# Shaping a minibinder to a dienelactone hydrolase domain

How does a small protein hold on to a surface that combines a strand, a helix rich in leucine and a loop carrying both charges? Backbone groups need hydrogen-bond partners, hydrophobic side chains need cover, and polar groups need compensation for any water they lose. Here that surface belongs to a dienelactone hydrolase domain-containing protein from Fagaceae, and the binder has 72 residues.

Target sequence: MKCKVIVQIANTDFTKATVLLHPSWVTLDDIKAVKVPISILAAELDNGTPPELLKQFEEALTANKVNNFIKIFPKVKHGWTVRYNETDIPTVKAANEAHKDLLDWLSKYLRKH

Starting binder: QERERRRREFARELARGNAVFLEPEDSGDHFEFSFKFGDHVVIVVFAVHDPKDLRRVRARAARIARFLRRLQ

Every structure and effect below is computed: a predicted model of the complex decides each outcome, with no experiment behind it. Each variant is built on the best design so far and compared with it.

## The third strand and its neighbors

What happens with A47F, in the loop just past the binder's third strand? The result is a predicted gain. Ala47 only grazes the target's Val82, whereas Phe47 lies against the target's Leu20, His22, Pro23, Ser24 and Val26, and its backbone hydrogen-bonds to Leu21 and His78. The ring probably fills space that a methyl group leaves open, anchoring the end of the strand. A47F is carried forward.

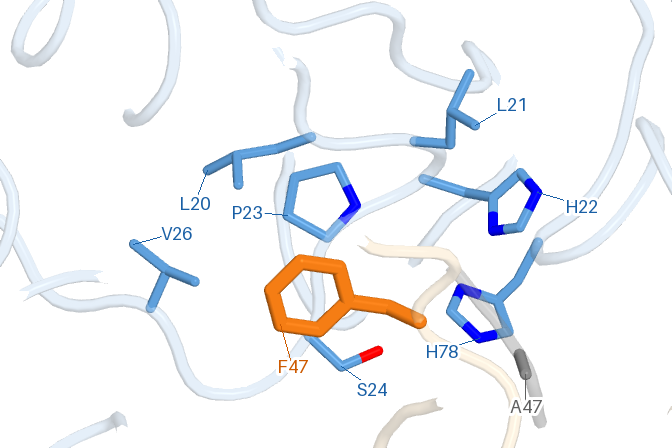
A47F beside the target's Leu20 to Ser24, Val26 and His78, with the old side chain gray, the new one orange and target residues blue. Only one of the repeated predictions is pictured each time, with dashes for its possible hydrogen bonds; the text counts only contacts that most of the models share.

And V41I, near the other end of that strand? Predicted binding is essentially unchanged. Both residues make backbone hydrogen bonds with the target's Phe14 and Lys16. Valine packs against Phe14 and Thr15, isoleucine against Thr15 alone, so the extra carbon finds no new partner. Val41 stays for now.

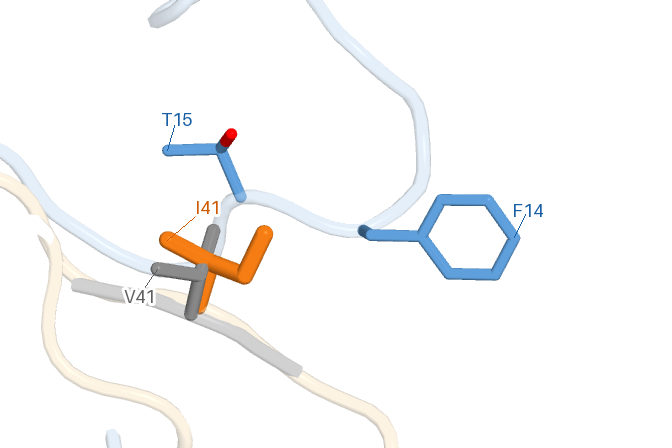
V41I with the target's Phe14 and Thr15.

What about I43V in the strand together with R56Q in the second helix? The pair is predicted to boost binding. Val43 keeps the backbone bonds to the target's Ala17 and Val19 and still touches Ile9, but gives up Ile6 and Thr15. Gln56 retains contact with the target's Val82 and a bond to the Tyr84 backbone, while losing arginine's salt bridge to Glu86. Elsewhere, the binder's Val44 picks up the target's Leu21. Shorter side chains may let the surfaces settle together, though this variant cannot divide the credit. Both substitutions are kept.

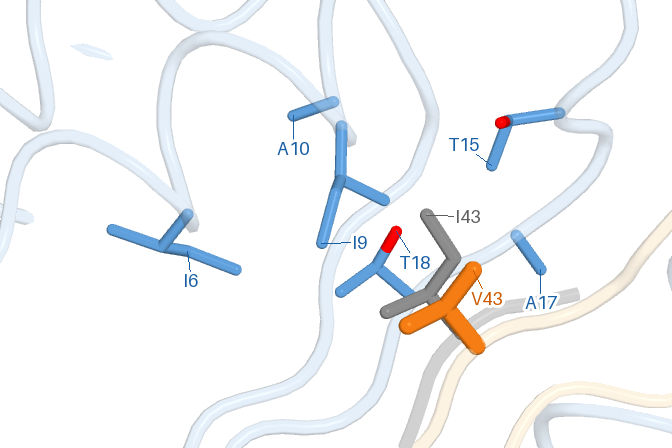
I43V among the target's Ile6, Ile9, Ala10, Thr15, Ala17 and Thr18.

How does V41I fare on this background, joined by Q72R at the binder's C-terminus? The predicted effect is positive. Position 41 keeps its backbone bonds and shifts its packing from the target's Phe14 to Thr15. Neither Gln72 nor Arg72 makes a lasting contact with the target. These contacts do not explain the gain, and since V41I was neutral on a different background, neither substitution can claim it. Both join the best design so far.

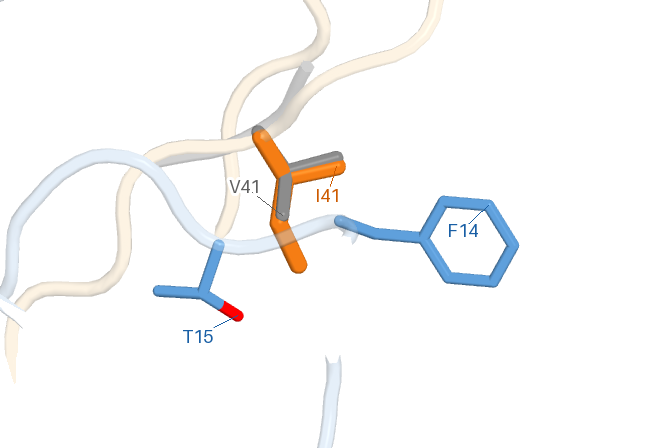
V41I, made alongside Q72R, with the target's Phe14 and Thr15.

## The second helix and the strand beside it

What follows from V42A in the strand and R60N in the helix? A large predicted loss. Ala42 still touches the target's Leu106 and Leu110, as valine does. Arg60 hydrogen-bonds to the target's Thr81 backbone, Tyr84 and His99, and also rests against His99; Asn60 keeps only the Thr81 bond. Asparagine seems too short to link the target's loop and helix, although two substitutions are in play. Neither is kept.

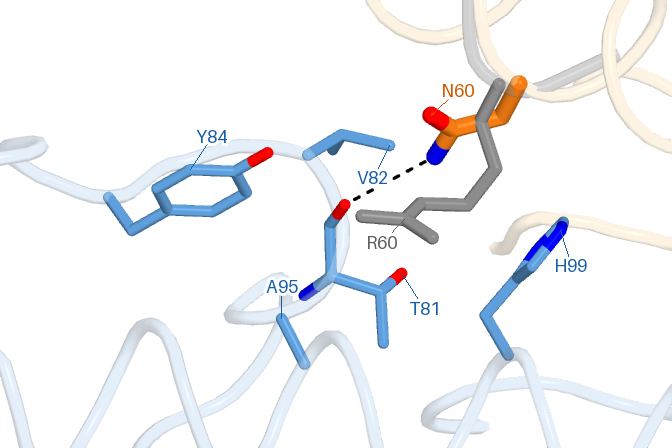
R60N with the target's Thr81, Val82, Tyr84, Ala95 and His99.

Suppose we combine V45I, in the strand, with Q56R? This is predicted to diminish binding sharply. Ile45 preserves the backbone pairing with the target's Val19 and Leu21 and the packing on Leu20, but loses Val5. Arg56 regains the salt bridge to the target's Glu86, while the binder's Arg60 loses its bond to Tyr84. Either substitution could be responsible, and the design stays as it was.

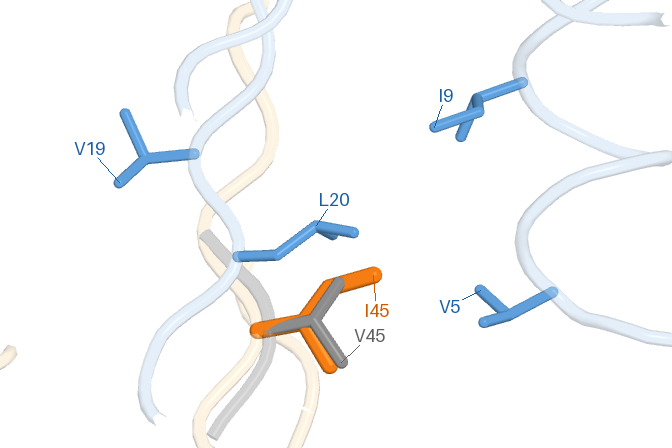
V45I with the target's Val5, Ile9, Val19 and Leu20.

What if Q56R is paired instead with F46W, further along the strand? The predicted effect is negative. Phe46 packs between the target's Leu21 and Val82; Trp46 keeps Leu21 but trades Val82 for His22. Arg56 again reaches the target's Glu86, and the binder's Arg60 swaps its hydrogen bond from His99 to Asn96. The bulkier residues may rearrange this corner, but their separate effects are unresolved. The pair is set aside.

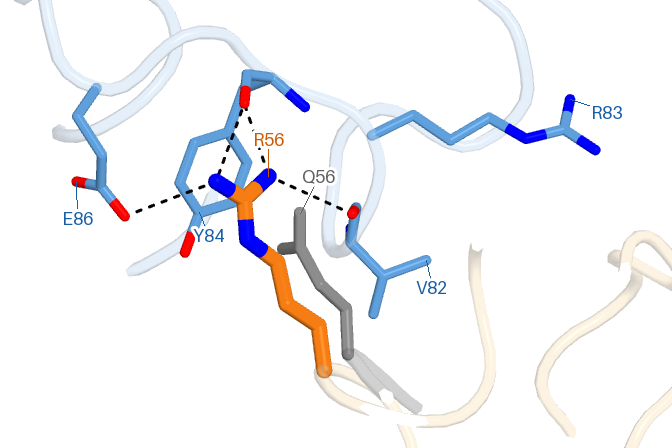
Q56R with the target's Val82, Arg83, Tyr84 and Glu86.

How do I41V in the strand and F67S in the helix work out? They bring a large predicted loss, and the binder shifts on the target. Val41 bonds to the backbone of the target's Ala10 in place of Phe14 and Lys16. Phe67 spans the target's Leu103 and Ser107, whereas Ser67 reaches only Leu103. Because earlier designs pair with Phe14 and Lys16 through valine, losing the aromatic ring is the likelier cause, though it is not isolated. Ile41 and Phe67 remain.

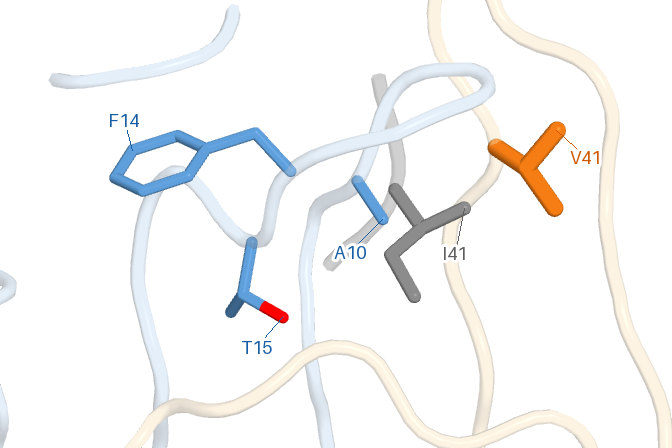
I41V with the target's Ala10, Phe14 and Thr15.

What do Q56R and R60N do together, a turn apart on the helix? Predicted binding falls steeply. Arg56 bonds to the backbone of the target's Val82 and Tyr84, this time without the salt bridge. Asn60 merely brushes the target's Thr81, Val82 and His99. An arginine one turn away apparently cannot take over the hydrogen bonds of Arg60, and the variant is dropped.

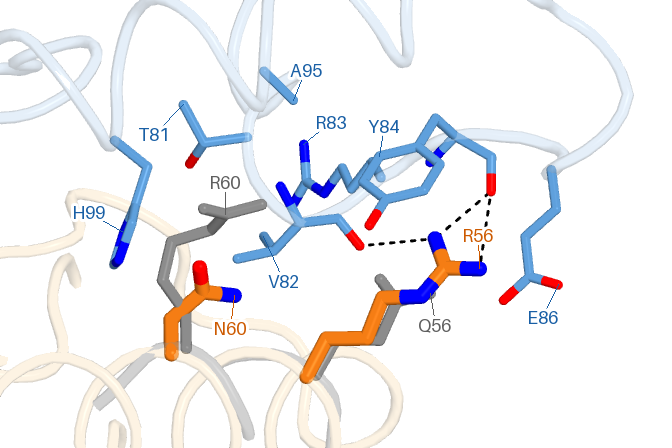
Q56R and R60N with the target's Thr81 to Tyr84, Glu86, Ala95 and His99.

And Q56R on its own? The outcome is a large predicted loss. Where Gln56 simply packs on the target's Val82, Arg56 adds backbone hydrogen bonds, packing on Tyr84 and the Glu86 salt bridge. Yet the binder's Arg60 loses Tyr84, and its Val44 loses Leu21. Perhaps the long, charged side chain disturbs its neighbors by more than an exposed salt bridge repays. This suggests that R56Q contributed to the earlier gain, and that Q56R clouds the paired variants containing it, although the loss was smaller with F46W. Gln56 stays.

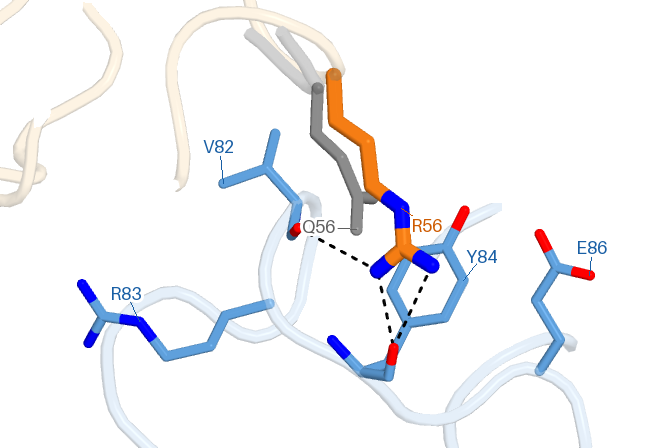
Q56R, made alone, with the target's Val82, Arg83, Tyr84 and Glu86.

## The strand's hydrophobic face and nearby loops

What does V42A do by itself? It is predicted to diminish binding. Alanine still meets the target's Leu106 and Leu110, but presumably fills the space less well, and the binder's Val44 and Ile64 lose Leu21 and Leu103, respectively. The loss is smaller than with R60N added, which implies that Arg60 matters too. Val42 is retained.

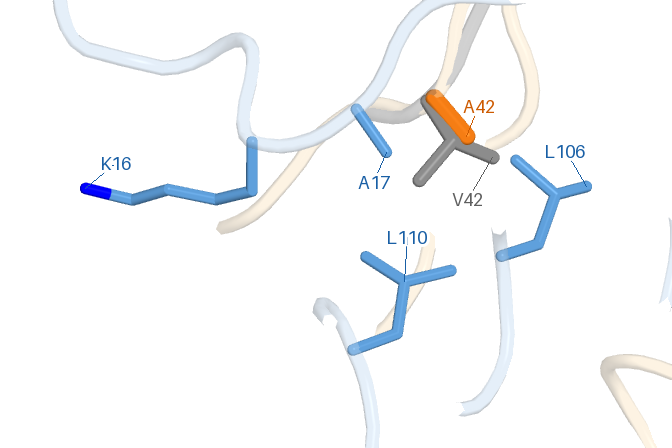
V42A with the target's Lys16, Ala17, Leu106 and Leu110.

What about V42L, along with D39L in the loop before the strand? The predicted effect is strongly negative. Leu42 adds the target's Ala17 to Leu106 and Leu110, while position 39 hardly reaches the target's Phe14 with either side chain. Leucine may fit the strand less well than β-branched valine, or the loop may need its aspartate. The variant cannot distinguish these possibilities and is not adopted.

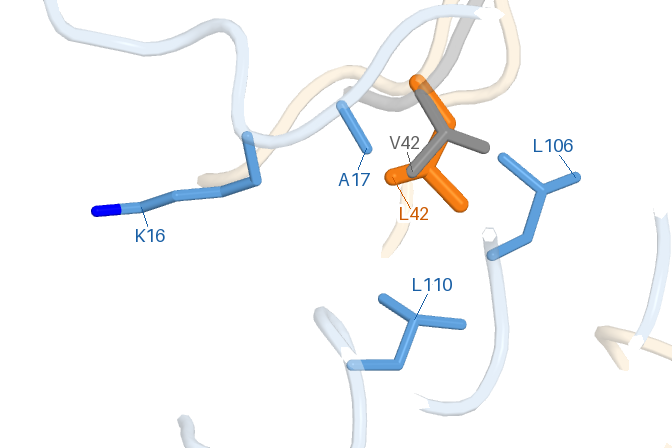
V42L with the target's Lys16, Ala17, Leu106 and Leu110.

Where does D29I, in another binder loop, lead? To a large predicted loss. Asp29 has no stable target contact, and Ile29 only skims the target's Lys2. Further away, the binder's Val44, Val45 and Val48 lose Leu21, Val5 and Val82, respectively. The local contacts offer no explanation, but aspartate often suits an exposed turn, so the effect may pass through the binder's own shape. Asp29 stays.

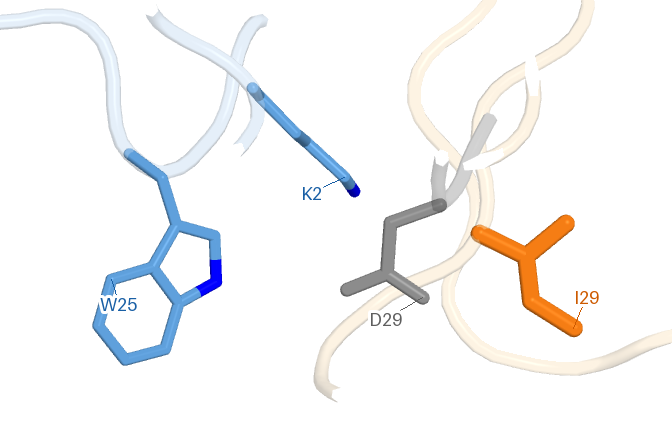
D29I with the target's Lys2 and Trp25.

How about F37M in the second strand with H40S in the third? The answer is a predicted loss. Met37 packs on the target's Leu110 as Phe37 does, and Ser40 on the target's Lys16 as His40 does. Unchanged partners leave the result unexplained, though flat rings may cover them better than a flexible or small side chain. Both original residues remain.

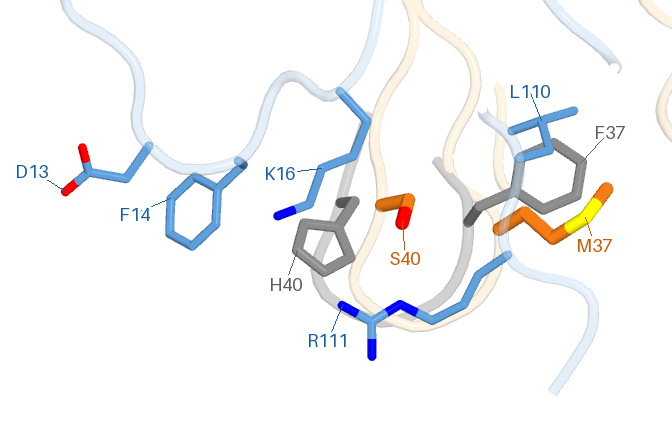
F37M and H40S with the target's Asp13, Phe14, Lys16, Leu110 and Arg111.

## The helix's polar contacts and the strand pairing

What comes of D53L and R63N, both in the second helix? They are predicted to diminish binding greatly. Leu53 packs on the target's Val82 and Arg83 but cannot make aspartate's salt bridge to Arg83. Asn63 keeps the packing on the target's His99 and adds a hydrogen bond to it, while the binder's Arg60 loses its own bond to that histidine. The missing charge pair and competition for His99 are both plausible causes. Neither substitution is kept.

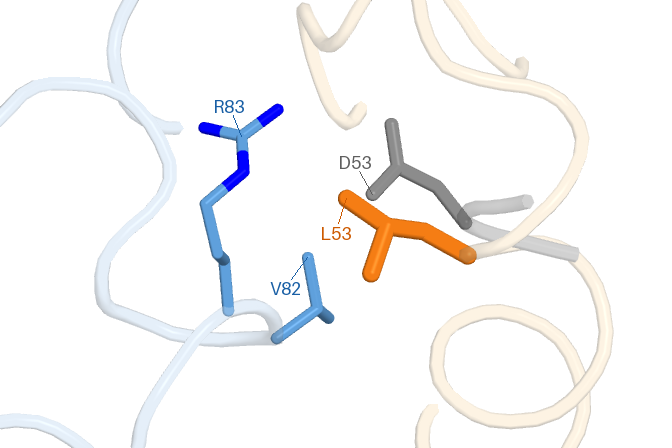
D53L with the target's Val82 and Arg83.

What does V45I do with no other substitution? It gives a large predicted loss. The backbone bonds to the target's Val19 and Leu21 survive, as does the packing on Leu20, but contact with Val5 disappears, just as it did alongside Q56R. The space seems closely matched to valine, so even one more carbon may force a poorer arrangement. Val45 stays.

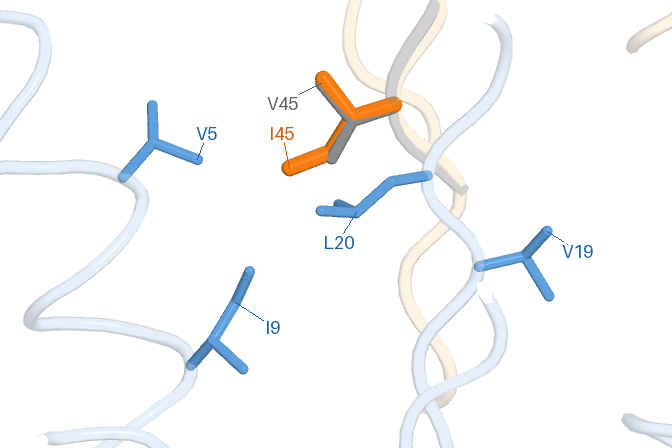
V45I, made alone, with the target's Val5, Ile9, Val19 and Leu20.

## What the target asks of a binder

The best design overall carries V41I, I43V, A47F, R56Q and Q72R. It shows a large predicted gain over the start, and its interface is modelled with confidence.

Final binder: QERERRRREFARELARGNAVFLEPEDSGDHFEFSFKFGDHIVVVVFFVHDPKDLRQVRARAARIARFLRRLR

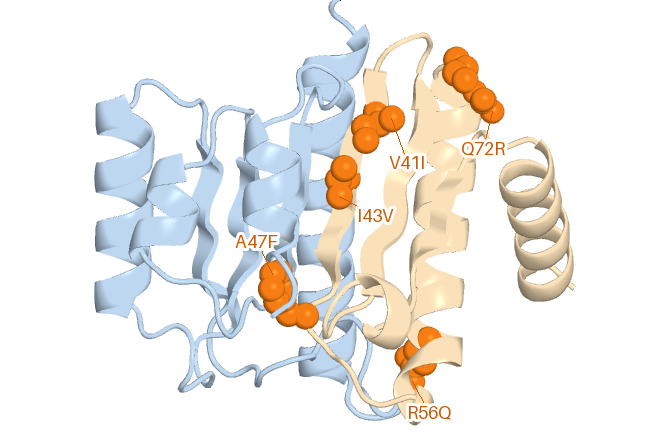
The final complex, with the target pale blue, the binder pale orange and the side chains that differ from the start as orange spheres.

The predictions favor a binder strand that pairs, backbone to backbone, with the target from Phe14 to Leu21 and ends in an aromatic residue at binder position 47, against the target's Leu20 to Val26. Along that strand they favor valine at 42, facing the target's Leu106 and Leu110, and at 45, facing Val5 and Leu20. The binder's Ile41 and Val43 suit the models too, but owe their places to paired substitutions.

On the binder's helix, the predictions favor glutamine over arginine at 56, and a long hydrogen-bond donor at 60 to reach the target's Thr81, Tyr84 and His99. With less direct evidence, they support an acid at 53 opposite the target's Arg83 and a large hydrophobic residue at 67 over Leu103 and Ser107.

They argue against shrinking Val42, enlarging Val45 or replacing the loop's Asp29 with isoleucine. They also warn against judging a substitution by its own new contacts: in these models, a side chain can gain partners while the interface as a whole gets worse.